The binder covers a largely helical, hydrophobic surface of a glutaredoxin domain-containing protein from flowering plants (Mesangiospermae). It is an 82-residue minibinder that meets this surface with its helices 1, 3 and 4.

Target sequence: MQIAQDLPSPIGTTAAGGAGKEPVARNMEAVFENVTHLVSGNAVVVFTLSGCCMCHVVKQLLFGLGVGPTIVELDRDASGRDIYALLLRLSGNRQPVVPAVFVGGKFLGGLETVMACHINGTLVPLLKDAGGLWL

Starting binder sequence: DEEEREEFKKFLRSLLEELKKKAENQSPKAREIMERIERRAERMEESEEDIIKIMILLFLFKVAMNSKGSERHFKIVEDYLQ

The two are predicted to dock like this:
Amino acid sequence: MQIAQDLPSPIGTTAAGGAGKEPVARNMEAVFENVTHLVSGNAVVVFTLSGCCMCHVVKQLLFGLGVGPTIVELDRDASGRDIYALLLRLSGNRQPVVPAVFVGGKFLGGLETVMACHINGTLVPLLKDAGGLWL
Amino acid sequence: DEEEREEFKKFLRSLLEELKKKAENQSPKAREIMERIERRAERMEESEEDIIKIMILLFLFKVAMNSKGSERHFKIVEDYLQ
């Protein structure tokens, strides 16, 4: 399914709305589109929260393999709450939501999925195919 | 920084306890590996880097045990122990 900017203008721009559902939540399709653009434009993207131990584990694992991932700290990003909600859906509404790892524009999973791929011998080839490994 | 390191140590201790219990009912190889990880954790300098390195070992070990603990899966954990 493709999310595009063809969507109609958010209805919540009218002052007459009253009970005031407004602006941040009204455009989750824009959030989806922006996340899709980010992860498609970068070989490896990791969504994190600052102070998250499991996020540090993933970052250090990838660094040790020769990967410099693009890091998004959701608690320091203006769209972070909306991105977190999207990631929660991608994880099947299961915790923990972060770290969330994308490789080659596709959601790979969280820490345990990344570790499983490494244990099974599939992680390094996946990173190479996406262009994330440096020589 | 100091508070973050204390939170990481607390998480590490909890993970160590969980995996020690899991390893007790596993193969002799799994128990050997758990003991080696515990010795490494006992000697760590408690820097954030050391804590994270031990956590990589622990999460790899957890997944290896969940994958029926084949010889190849434990070999990868042992490579990180080197």
């Amino acid at each position: 399914m493709q999310i595009a900017q063809d969507l109609p203008s958010p209805i919540g721009t009218t002052a007459a709305g009253g009970a005031g559902k407004e602006p941040v939540a009204r455009n989750m399709e824009a959030v989806f589109e922006n996340v899709t653009h980010l992860v498609s434009g970068n070989a490896v993207v990791v969504f994190t929260l600052s102070g998250c131990c499991m996020c540090h584990v993933v970052k250090q694992l990838l660094f040790g393999l020769g990967v410099g991932p693009t890091i998004v700290e959701l608690d320091r990003d203006a769209s972070g709450r909306d991105i977190y909600a999207l990631l929660l859906r991608l994880s099947g509404n299961r915790q923990p939501v972060v770290p969330a790892v994308f490789v080659g524009g596709k959601f790979l999973g969280g820490l345990e999925t990344v570790m499983a791929c490494h244990i099974n011998g599939t992680l390094v080839p996946l990173l190479k195919d996406a262009g994330g490994l440096w020589l | 920084d100091e508070e973050e390191r204390e939170e990481f140590k607390k998480f590490l201790r909890s993970l160590l306890e969980e995996l020690k219990k899991k390893a007790e009912n596993q193969s002799p190889k799994a128990r050997e590996i758990m003991e080696r990880i515990e010795r490494r954790a006992e000697r760590m300098e408690e820097s954030e880097e050391d804590i994270i390195k031990i956590m990589i070992l622990l999460f790899l070990f957890k997944v290896a045990m969940n994958s029926k603990g084949s010889e190849r899966h434990f070999k990868i954990v042992e490579d990180y122990l080197q």

On the target, Cys53, Met54 and His56 form one end of the site, next to a short loop. Val57, Gln60, Leu61, Leu111 and Met115 make up the middle, and His118 and Ile119 lie at the other end. All structures and outcomes described here come from computation, and none was measured. Mutations are always in the binder, and each trial starts from the best design so far.

Trial 1, M55A/F59Q/K62R/Y80L, ranks far lower than the starting design. Originally, binder Met55 rests on target Cys53 and Val57, and binder Phe59 on target Met54, Leu111 and Met115. The binder's Lys62 forms a salt bridge with target Glu112, and its Tyr80 hydrogen-bonds to target His118. The variant cannot be placed reliably on the target. Loss of central hydrophobic surface is a plausible cause, though no single mutation can be blamed.

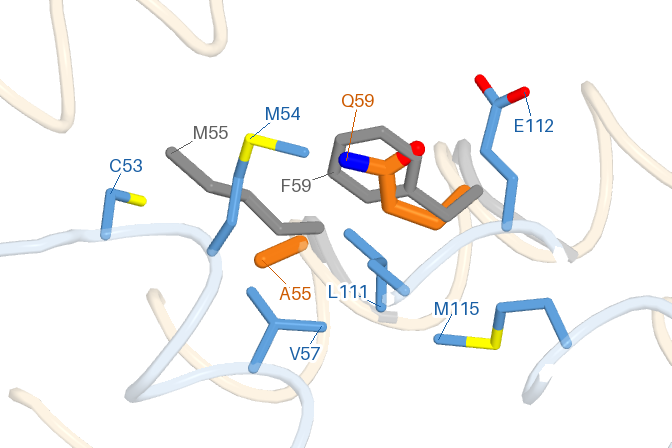
F59Q and M55A laid onto the earlier pose near target Cys53, Met54, Val57, Leu111 and Met115, with old side chains gray, new ones orange and target residues blue. The close-ups each come from a single predicted structure, whose polar contacts are dashed; only those that persist from model to model count as bonds in the text.

Trial 2 makes I52V, and predicted affinity is much lower. In binder helix 3, Val52 touches the same target residues as isoleucine does: His56, Val57 and Gln60. The contacts do not explain so large a drop, although the missing methyl group may loosen the fit.

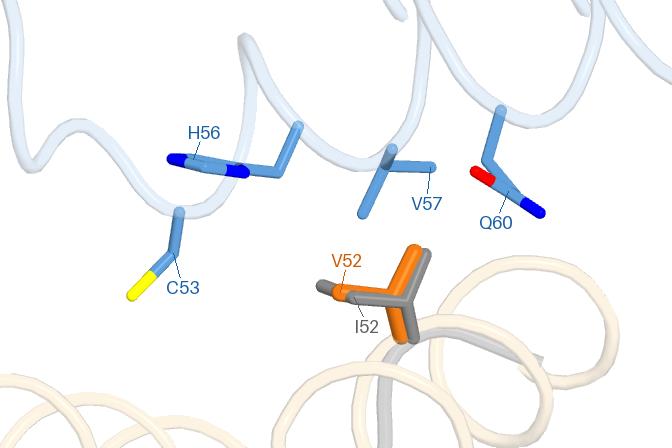
I52V beside target His56, Val57 and Gln60.

In trial 3, A64I is predicted to be strongly deleterious. Binder Ala64, in helix 3, only grazes target Ile119, and with isoleucine there the complex has no dependable arrangement. There is probably too little room for a bulky, branched side chain.

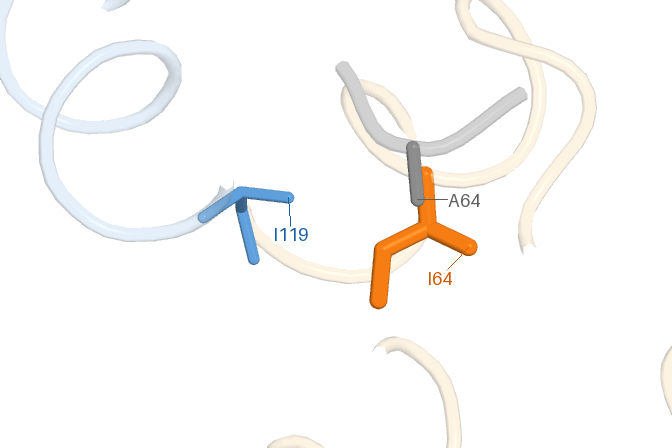
A64I next to target Ile119.

Trial 4 combines F59I/L60V/H73I/Y80L, with a large negative predicted effect. Besides altering the binder's Phe59 and Tyr80, it shortens Leu60, which lies against target Met115, His118 and Ile119. It also replaces binder His73, a hydrogen-bond partner of target Asn120. No convincing binding mode remains. The aliphatic replacements cannot form side-chain hydrogen bonds, and β-branched residues suit helices less well, so either factor could contribute.

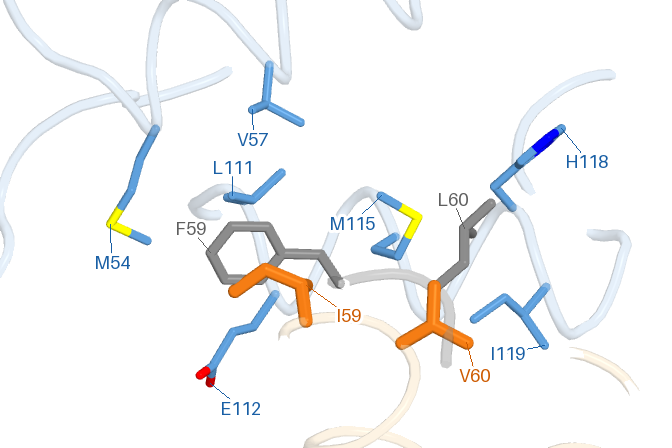
F59I and L60V facing target Met54, Leu111, Met115, His118 and Ile119.

Trial 5 introduces I56L, and the modelled interface improves. In binder helix 3, Ile56 touches target Gln60 and Leu61; leucine keeps both and also reaches Val57 and Met115. Moving the branch farther from the backbone seems to let a side chain of the same size bridge the two target helices. Elsewhere, binder Glu4 gains contact with target Gly51, and binder Lys53 with target Gln60. The binder's Met55, His73 and Tyr80 lose their respective interactions with target Val57, Asn120 and Leu61. I56L is carried forward.

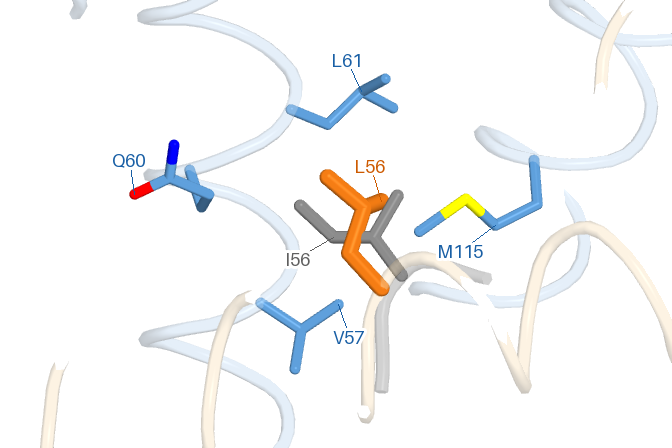
I56L among target Val57, Gln60, Leu61 and Met115.

Trial 6, D1S/F8H/I52V/Y80R, ranks lower than the I56L design. In binder helix 1, Phe8 covers target Gly51, Cys52, Cys53 and His56, whereas histidine reaches only Cys53. Binder Arg80 lacks the tyrosine's hydrogen bond and packing with target His118, and merely brushes the surface. Binder Val52 retains its partners, and position 1 has none. Reduced aromatic packing at both ends may add to the cost of I52V seen earlier.

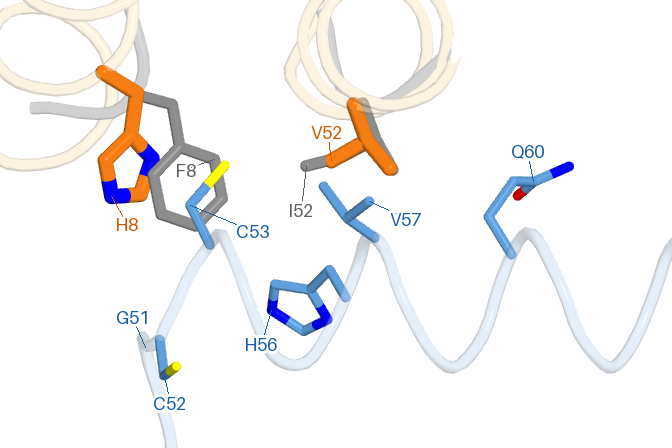
I52V and F8H with target Gly51, Cys52, Cys53, His56, Val57 and Gln60.

With L60V in trial 7, the modelled interface deteriorates sharply. Binder Leu60 sits on target Met115 and Ile119 in the best design so far, while the valine variant finds no reliable position. Valine is also hydrophobic, so the result suggests that leucine's reach and shape matter here.

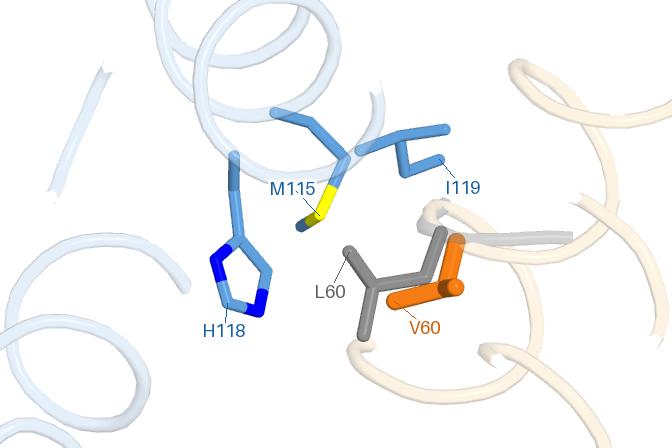
L60V opposite target Met115, His118 and Ile119.

Trial 8 tests I76V, which is predicted to be neutral. Either side chain in binder helix 4 contacts target Ile119, so the extra methyl group appears dispensable here, unlike at binder position 52. The mutation is not kept.

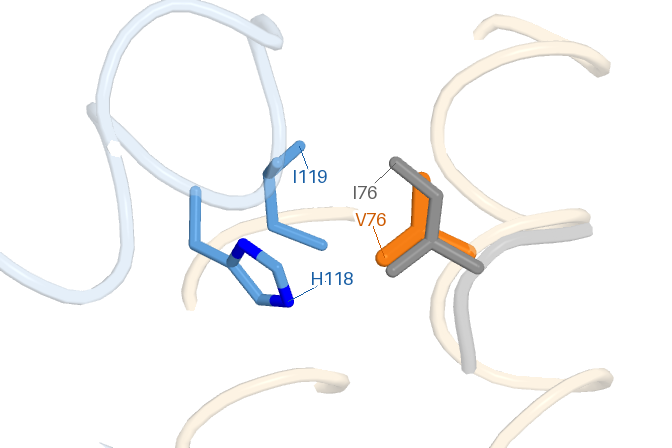
I76V near target His118 and Ile119.

For Y80K, in trial 9, predicted affinity is lower. Binder Tyr80, in helix 4, both leans on target His118 and hydrogen-bonds to it, whereas lysine makes no lasting contact. A flexible, charged chain apparently cannot substitute for a rigid ring that supplies a packing surface and holds a hydroxyl in place.

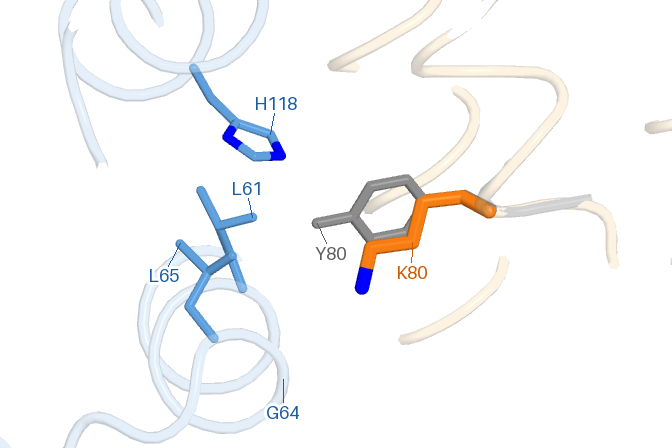
Y80K with target Leu61, Gly64, Leu65 and His118.

Trial 10 combines D1S/E4R/L19V/F59L, and the predicted effect is positive. Binder Arg4 hydrogen-bonds to the backbone of target Ser50, replacing the glutamate's contact with Gly51. Binder Leu59 keeps target Met54 and Leu111 but exchanges Met115 for Val57. Binder positions 1 and 19 stay off the interface.

Nearby, binder Met55 picks up target Met54, and binder Leu60 regains target His118. Binder Phe8 loses target Gly51, and the salt bridge from binder Lys62 to target Glu112 disappears. A closer fit of helix 3 or the new hydrogen bond could account for the gain, but neither is isolated. All four mutations are carried forward with I56L.

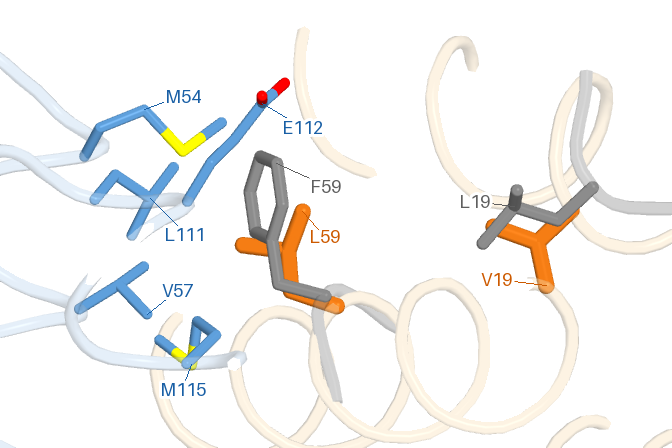
F59L and L19V, with target Met54, Val57, Leu111, Glu112 and Met115.

Trial 11, E17A, ranks about level with the best design so far. Neither side chain at this position in binder helix 1 engages the target, and both suit a helix, which fits the lack of change. The binder keeps Glu17.

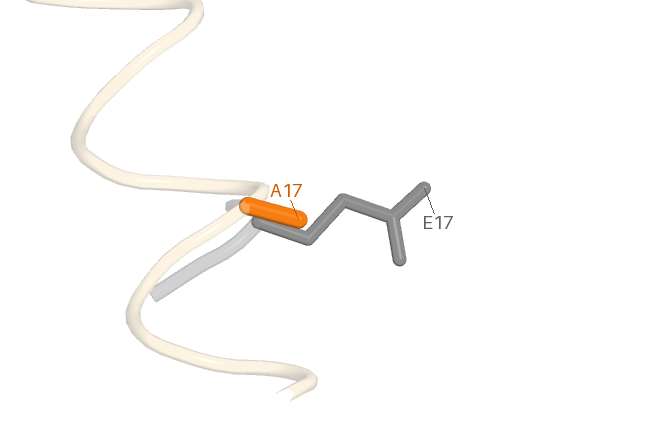
E17A, with no target residue near enough to be drawn.

In trial 12, F11E/E48T/I52Y/I76Q is predicted to be highly deleterious. Beforehand, binder Phe11 touches target Cys53, binder Ile52 nestles among target His56, Val57 and Gln60, and binder Ile76 meets target His118 and Ile119. Binder Glu48 only skims target His56. The variant's placement is too uncertain to assign contacts. Polar groups at two hydrophobic positions and a large ring at a third could each disrupt packing.

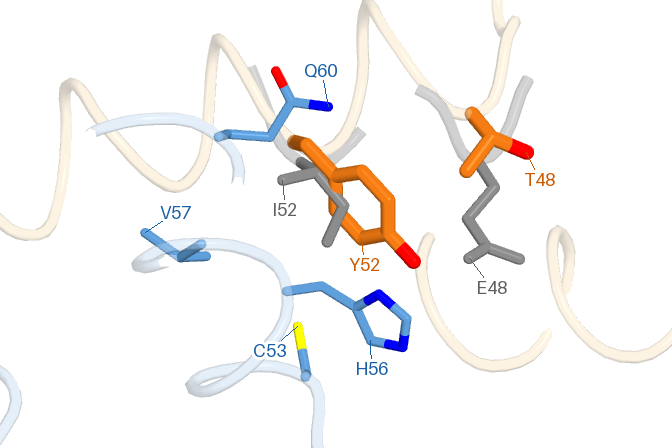
I52Y and E48T beside target Cys53, His56, Val57 and Gln60.

Trial 13 makes K22E/N25R/S27P/E48I and ranks lower. Binder positions 22, 25 and 27 have no steady target contact before or after, and position 48 loses only its marginal touch on target His56. The contacts offer little explanation; the altered charges or the loop proline might affect the binder's own fold.

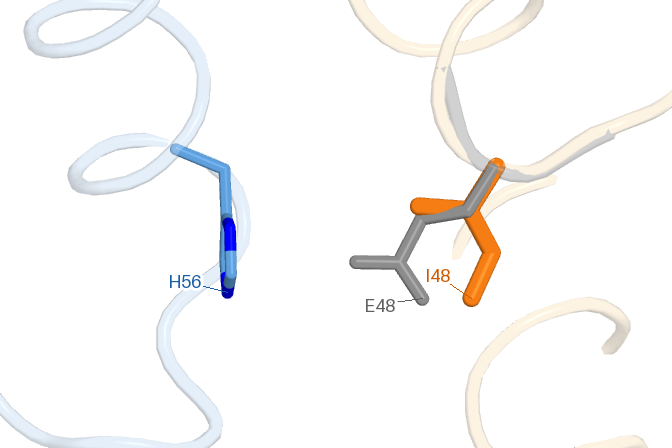
E48I near target His56.

Trial 14 introduces F8L, and predicted affinity is lower. Binder Phe8 spans target Cys52, Cys53 and His56, but leucine holds only Cys53. Binder Arg4 also shifts its hydrogen bond from target Ser50 to His56, and binder Met55 moves from target Met54 to Val57. The broad ring seems both to cover this end of the site and to help position its neighbours.

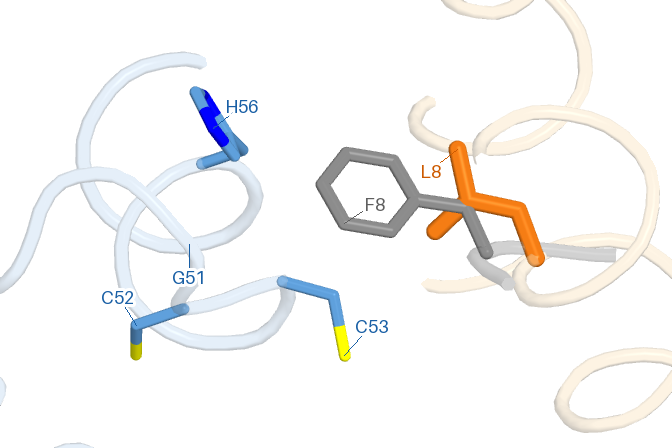
F8L against target Gly51, Cys52, Cys53 and His56.

With F8V in trial 15, the modelled interface deteriorates greatly. Valine scarcely reaches target Cys53. Binder Phe11 gains target Met54, but the binder's Arg4, Met55 and Leu60 lose target Ser50, Met54 and His118, respectively. The decline from phenylalanine through leucine to valine suggests a need for a large hydrophobic surface, consistent with the reduced contact of the smaller, more polar histidine in trial 6.

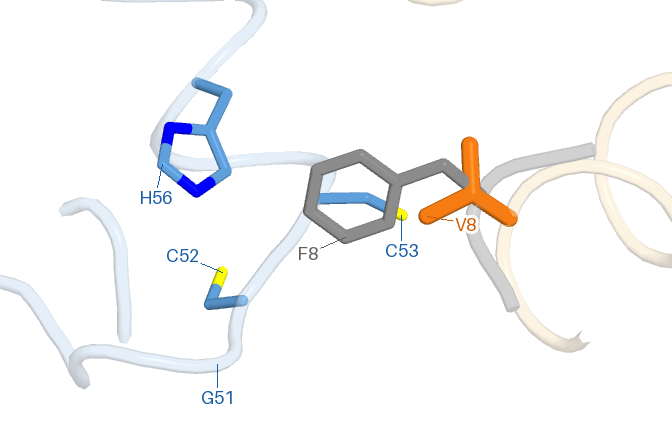
F8V against target Gly51, Cys52, Cys53 and His56.

Trial 16, M55V/L59W/L60V/H73L, has a strongly negative predicted effect. The binder's Met55, Leu59 and Leu60 cover a strip from target Cys53 to Ile119, where binder His73 also rests. After mutation, no trustworthy complex is predicted. L60V was very costly alone and may be sufficient, though tryptophan could also crowd the centre.

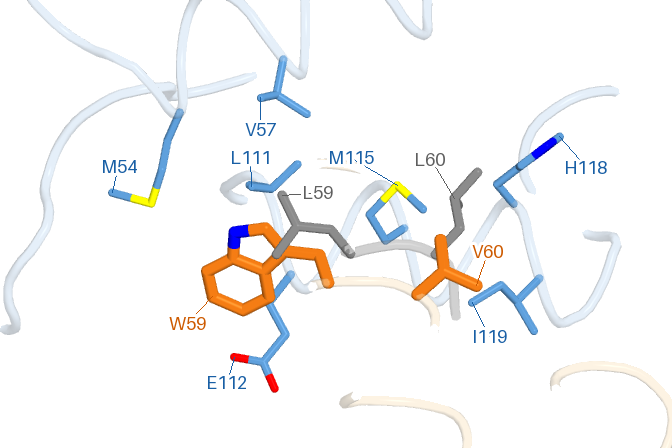
L59W and L60V facing target Met54, Val57, Leu111, Met115, His118 and Ile119.

The best design overall comes from trial 10. It carries D1S/E4R/L19V/I56L/F59L and ranks far higher than the start, with a confidently predicted interface.

Final binder sequence: SEERREEFKKFLRSLLEEVKKKAENQSPKAREIMERIERRAERMEESEEDIIKIMLLLLLFKVAMNSKGSERHFKIVEDYLQ

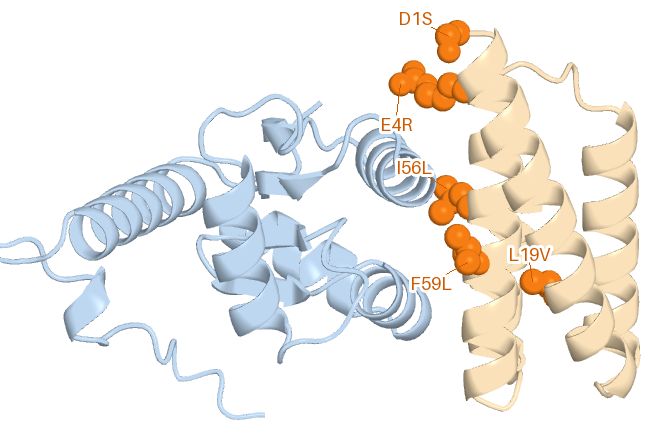
The whole final complex, with the target pale blue, the binder pale orange and side chains that differ from the start as orange spheres.

Against this target, the predictions favor a closely fitted hydrophobic face on binder helix 3. The clearest preferences are Ile52 against target His56, Val57 and Gln60, binder Leu56 bridging the target helices, binder Leu60 over target Met115, His118 and Ile119, and a small Ala64 beside target Ile119. The binder's Met55, Leu59 and Val63 complete this face.

At the ends, the predictions favor aromatic residues: binder Phe8 over the target's Cys52 and Cys53, and binder Tyr80 hydrogen-bonded to target His118. The binder's Arg4 and Leu59 are supported only as part of a group, while its position 76 accepts valine and position 17 alanine. The changes to avoid in the binder are shrinking positions 8, 52 or 60, adding bulk at 64, and replacing the aromatic anchors with polar or charged side chains.